Fitting a minibinder to limonene-1,2-epoxide hydrolase

The surface this binder covers on limonene-1,2-epoxide hydrolase, an enzyme from Pseudomonadota, includes a short strand, the helix and loop that follow it, and part of a helix near the end of the chain. The binder has 92 residues and meets this patch mainly with its fourth and fifth helices. All structures and binding outcomes here are computer predictions, with nothing measured in a lab.

Target: MSANVGRKQAGKEHRGNETAQAVALVREFFEATVATPEGFWNSFHAYFNDGTIWENVGLAQTIGPEEATNFARAFPVQFHHMRIEDLVLSGEGNRIHAERVDHFCRQDGTIILTVRALGVIEIEGGKIARWRDYFDTAGFLAAIGQQAG

Starting binder: MLSEEEVEEVVERLLEAETPEDFYRVLKENLKSEEDVRRFAKKLAEKADKPFPEEAEEIFEALLKLYLRNPDASSKGATAFGWAYAKKYKKQ

Structure prediction before any mutation:
């Protein structure tokens, strides 16, 4: 009788620990993306596996850190660094939701482009396995086209 | 299999595209294989003007490969970025 209570409690604590670890990893990842000017794309090698699927819904889907880095580097409007505002993380187990506002900034802090996004991020083996971002892609593409022209 | 002259003509059309939609149309008509990706990316990088990022061939190859692998999921981002990048280099 007492052994059953111990097993249930351990299972509950395991799921709570998994969620807390996943949230911490996702927070660390987003902090890395803004820590240096190169952080937005250089952090992919630290946090992705070779099979990690990153989808910018309606724009592109990449597999692995090399494709993700190259897609991020292909951003046709030069910016100096990123800022993230209003990051809210939630989820259960290895599936985390990340709502935030991403700013692409010049060196003097002037905002070039702002994207409000909701991400769904799945953690596996201490790495990001899947990341899907939802945002206003029509507005994003329009802004990109104007600045490139 | 495109001839070298045909590759050059396609790349010139990509560089001269006035809109992302024109860029997309050229890719849809001509980009059929990974060999096309390599040939188009190399020629795009060779024809770009200064200043040109050292990794431009790699960037074009990555964008065109994303398009080829999954046009439904990646065509809008790959072509818009590709067009904007090609336009930036041509204006140099």

Each round alters the running best, initially the starting binder, and is compared with it. Residues belong to the binder unless marked as the target's.

The first round puts isoleucine in place of Leu66, and predicted affinity is higher. Both side chains rest against target Thr62, Glu67 and Phe71, but Leu63 now also reaches target Phe71, and Trp83 meets target Ala148. Isoleucine branches closer to the backbone, which may help its neighbors settle. This becomes the running best.

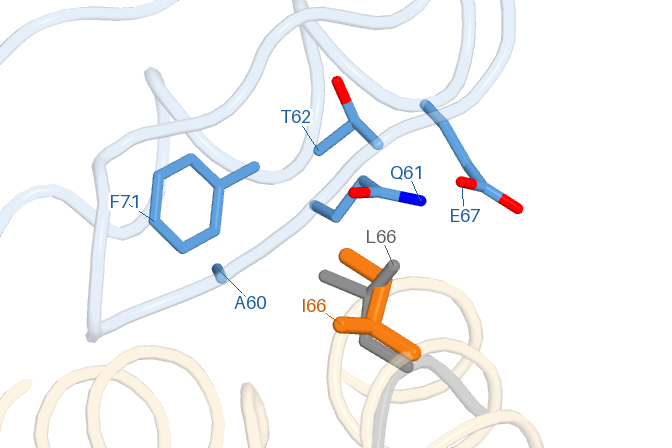
Isoleucine replacing Leu66 near target Thr62, Glu67 and Phe71, with the old side chain gray, the new one orange and target residues blue. Only one of the repeated predictions is pictured each time, with dashes for its possible hydrogen bonds; the description keeps to bonds found in a majority of the models.

Next come histidine in place of Lys65, valine in place of Ser74 and glutamine in place of Tyr85. Together they are predicted to weaken binding sharply, and the binder has no reliable placement. Lys65 only grazes target Glu67, whereas Ser74 makes a backbone hydrogen bond with target Ala60 and Tyr85 lies against target Ala74. Losing the ring or crowding the strand could each be responsible.

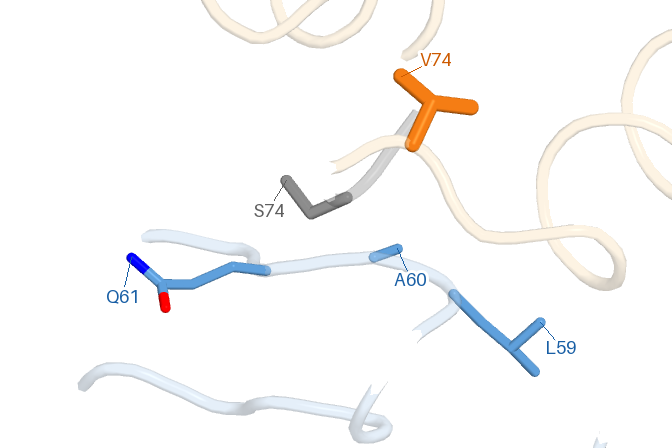
Valine replacing Ser74, overlaid on the running best's pose, with target Leu59, Ala60 and Gln61.

With serine in place of Glu58 and phenylalanine in place of Ile59, the design scores far below the running best and its position is uncertain. Glu58 has little contact, but Ile59 nestles against target Asn70, Arg73 and Ala74. A ring may fit poorly against that helix, though the pair cannot be separated.

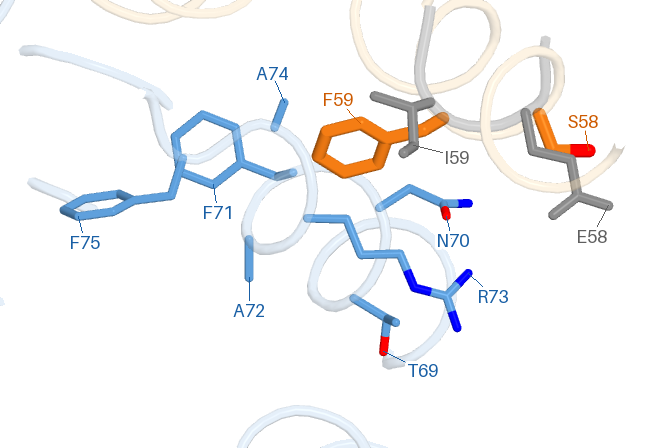
Phenylalanine replacing Ile59 and serine replacing Glu58, overlaid on the running best's pose, near target Asn70, Arg73 and Ala74.

Phenylalanine in place of Ala78, on its own, is predicted to weaken binding greatly. The alanine only brushes target Leu59, Ala60 and Phe71, which might look like a gap to fill. Yet the variant finds no convincing pose, suggesting that the space is too small for a ring.

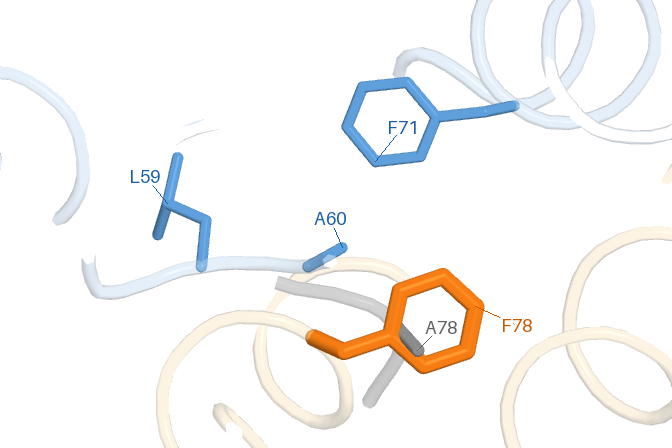
Phenylalanine replacing Ala78 beside target Leu59, Ala60 and Phe71.

The following round puts aspartate in place of Glu55, glutamate in place of Arg69 and aspartate in place of Ala73. Predicted affinity is far lower, with no dependable pose. Glu55 forms a salt bridge with target Arg73, and Arg69 forms one with target Glu67 while touching target Ile63. Shortening the first partner and reversing the second's charge plausibly disrupts both pairs, and another acid arrives where Ala73 skims target Gly58.

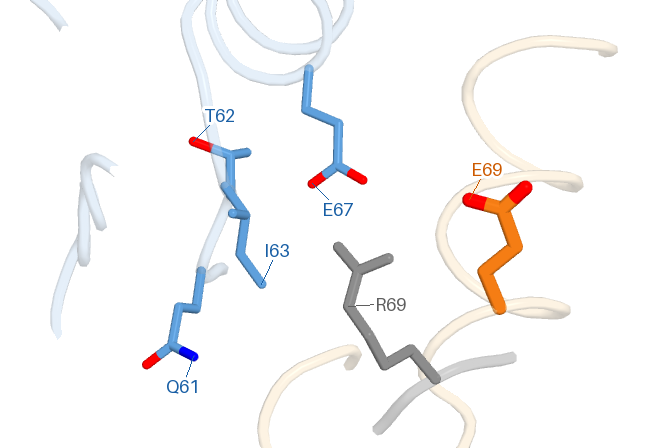
Glutamate replacing Arg69 near target Gln61, Ile63 and Glu67.

Trying phenylalanine in place of Leu63 gives a much lower predicted affinity. The ring touches target Phe71 and Ala74 just as leucine does, but Phe81 loses its contact with target Ala74. The extra bulk probably displaces that neighbor, so keeping a residue's own contacts is no guarantee of a good fit.

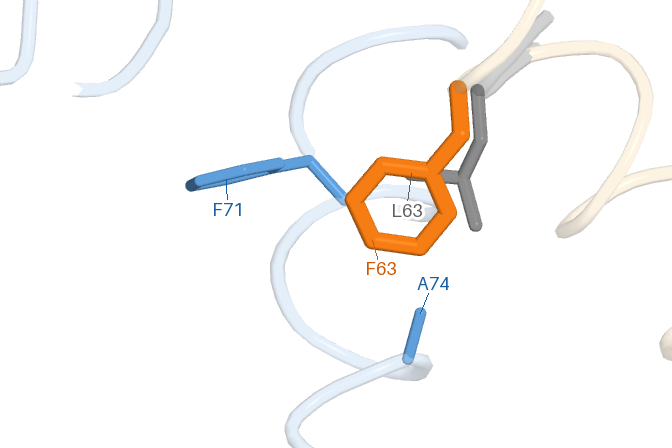
Phenylalanine replacing Leu63 against target Phe71 and Ala74.

Aspartate in place of Glu55 returns, now with glutamate in place of Ala62 and glutamine in place of Ala84. The trio scores far below the running best and cannot be placed with confidence. The alanines sit against target Asn70 and Pro76 respectively, where long polar side chains may lack room. The salt bridge to target Arg73 is again at risk too.

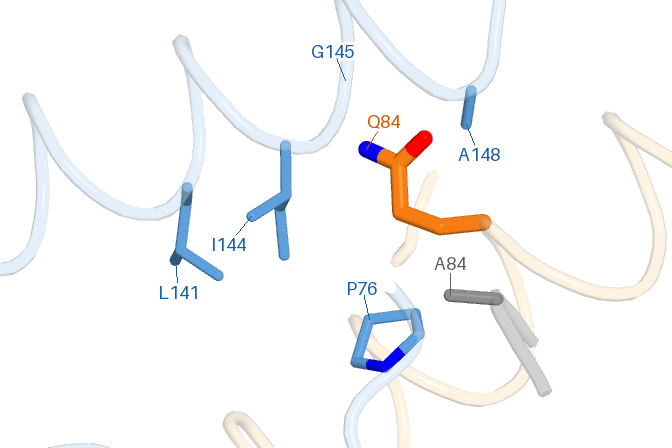
Glutamine replacing Ala84 near target Pro76, Leu141 and Ile144.

Threonine in place of Ile59 and valine in place of Lys76 are predicted to weaken binding severely, leaving the pose unresolved. Threonine offers less nonpolar surface to target Asn70, Arg73 and Ala74, a plausible cost. Lys76 only lightly touches target Gly58 and Leu59, but its replacement may contribute.

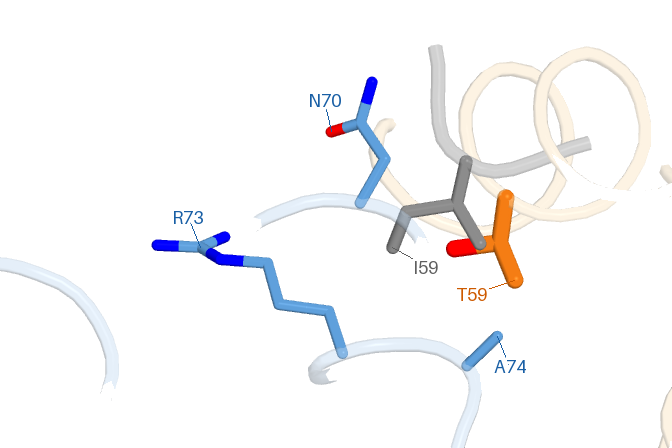
Threonine replacing Ile59 beside target Asn70, Arg73 and Ala74.

With lysine in place of Leu63 and arginine in place of Ala78, predicted affinity is far lower, and no clear pose emerges. Both original residues face target Phe71, with Leu63 also against target Ala74. Burying long, charged side chains in this tight, oily patch is likely to be costly.

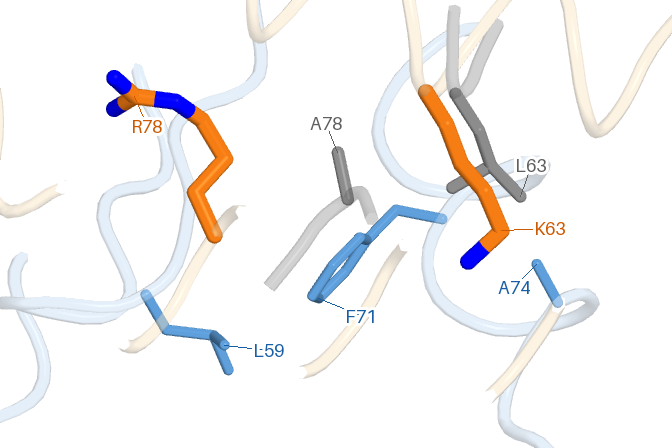
Lysine replacing Leu63 and arginine replacing Ala78 near target Leu59, Phe71 and Ala74.

Lysine in place of Tyr89 leaves predicted binding about the same. The tyrosine just reaches target Gln78 and the lysine makes no lasting contact, so this loop position seems to contribute little. The running best keeps its tyrosine.

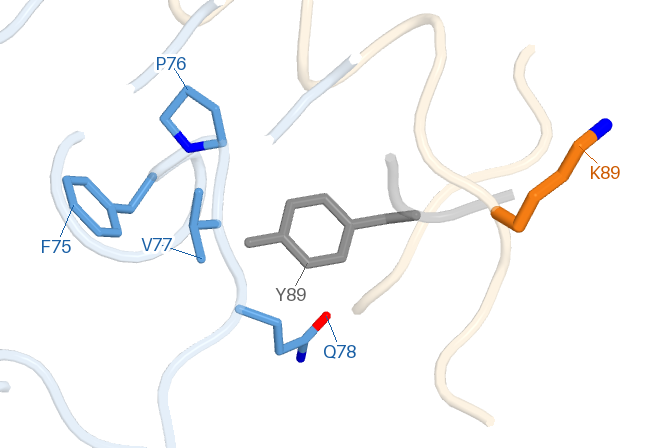
Lysine replacing Tyr89 near target Pro76, Val77 and Gln78.

Serine in place of Ala62 and asparagine in place of Ser74 are together predicted to strengthen binding. The new Ser62 stays against target Asn70, adds a hydrogen bond to it and reaches target Glu67. Asn74 keeps the backbone hydrogen bond with target Ala60 and also packs against it. Compact polar side chains seem to suit these spots, though either could supply the gain. Both changes join the running best.

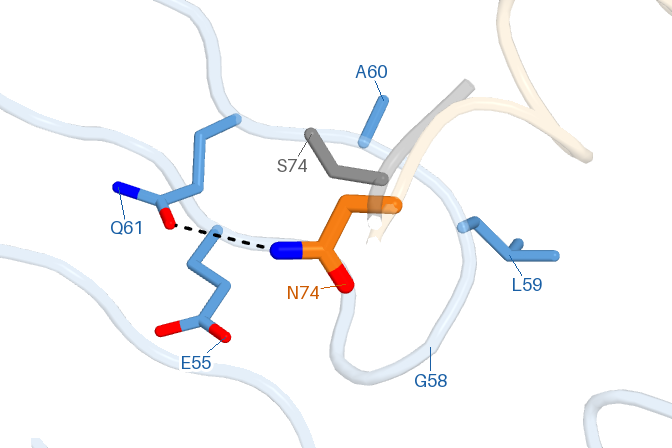
Asparagine replacing Ser74 beside target Leu59, Ala60 and Gln61.

The next round combines lysine in place of Glu58, valine in place of Ile59 and tyrosine in place of Asn70, and scores below the running best. Positions 58 and 59 keep their partners, and Tyr70 gains packing and a hydrogen bond with target Gln61, where asparagine had no steady contact. However, Arg69 loses its hydrogen bond to that glutamine's backbone, and Ile66 leaves target Phe71. The new contact may come at the expense of older ones.

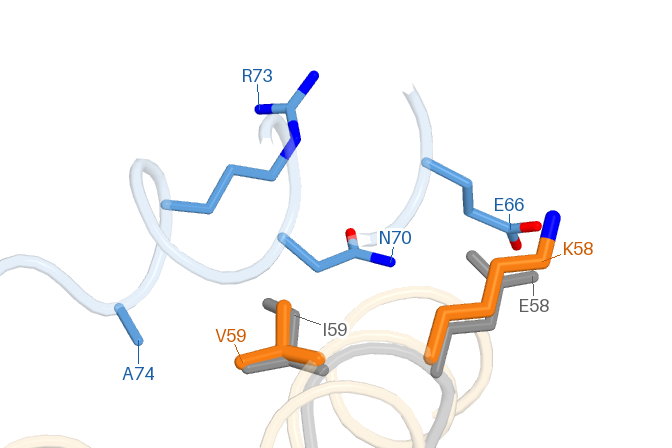
Valine replacing Ile59 and lysine replacing Glu58 near target Asn70, Arg73 and Ala74.

Isoleucine in place of Ser75 is predicted to weaken binding substantially. Serine grazes target Leu59, while isoleucine holds no steady contact. Glu58 gains contacts with target Asn70, and Ala78 gains a backbone hydrogen bond with target Leu59. But Ile59 loses target Asn70, and both Leu63 and Ile66 lose target Phe71, suggesting that the larger residue shifts how the helices sit.

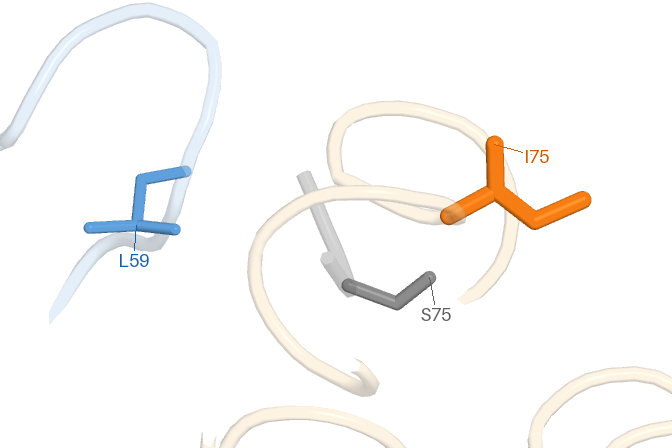
Isoleucine replacing Ser75 near target Leu59.

Lysine in place of Glu58 comes back with valine in place of Ala78 and leucine in place of Ala80, and predicted affinity is higher. Where Ala80 barely reaches target Leu141, leucine packs against both it and target Pro76, a natural match of nonpolar surfaces. Lys58 keeps the backbone hydrogen bond to target Asn70, and Val78 only skims target Leu59. Meanwhile Ile66 loses target Phe71 and Phe81 loses target Ile144. Leu80 is a plausible source of the gain but is never tested alone. All three changes are carried forward.

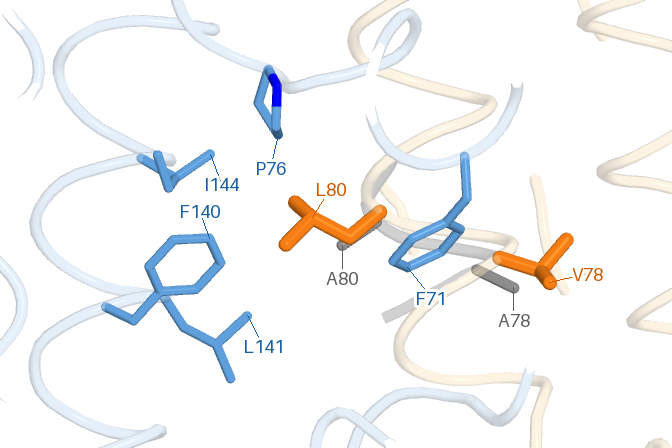
Leucine replacing Ala80 and valine replacing Ala78 near target Phe71, Pro76 and Leu141.

With valine in place of Lys76 and isoleucine in place of Ala84, the design scores below the running best. Lys76 by now rests on target Leu59, whereas the shorter valine merely brushes target Gly58, Leu59 and Leu141. Ile84 keeps alanine's contact with target Pro76 and adds target Ala148. The lost lysine packing may outweigh that addition, or isoleucine may itself fit poorly.

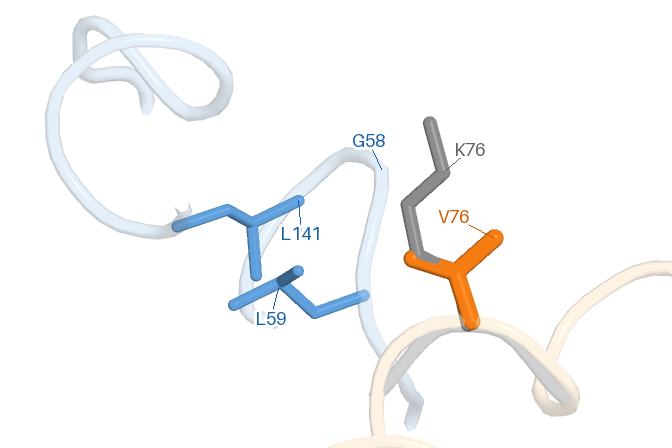
Valine replacing Lys76 near target Gly58, Leu59 and Leu141.

The best design overall therefore carries Lys58, Ser62, Ile66, Asn74, Val78 and Leu80. It scores far above the starting binder, with a confidently predicted interface.

Final binder: MLSEEEVEEVVERLLEAETPEDFYRVLKENLKSEEDVRRFAKKLAEKADKPFPEEAEKIFESLLKIYLRNPDANSKGVTLFGWAYAKKYKKQ

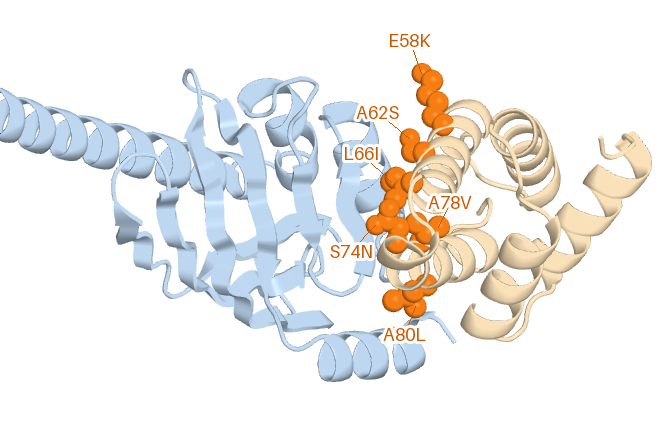
The final complex, with the target pale blue, the binder pale orange and side chains that differ from the start as orange spheres.

For this target, the predictions favor a closely fitted nonpolar center. Phe81 spans target Phe71, Ala74, Phe75, Pro76 and Phe140, supported by Leu63 and Tyr85. Isoleucine suits positions 59 and 66 along the target's helix, while Leu80 and a small Ala84 cover target Pro76.

Around that center, the favored design has polar partners: Glu55 for target Arg73, Arg69 for target Glu67 and Ser62 for target Asn70. Asn74 and Gly77 hydrogen bond to the backbone of the target's strand, and Lys76 lies against target Leu59.

The clearest things to avoid are phenylalanine at 63 or 78 and isoleucine at 75, each predicted to be very costly alone. Less certainly, since they are tested only in combination, the predictions also disfavor charges facing target Phe71, disturbed salt bridges, and replacements for Ile59, Lys76 or Ala84.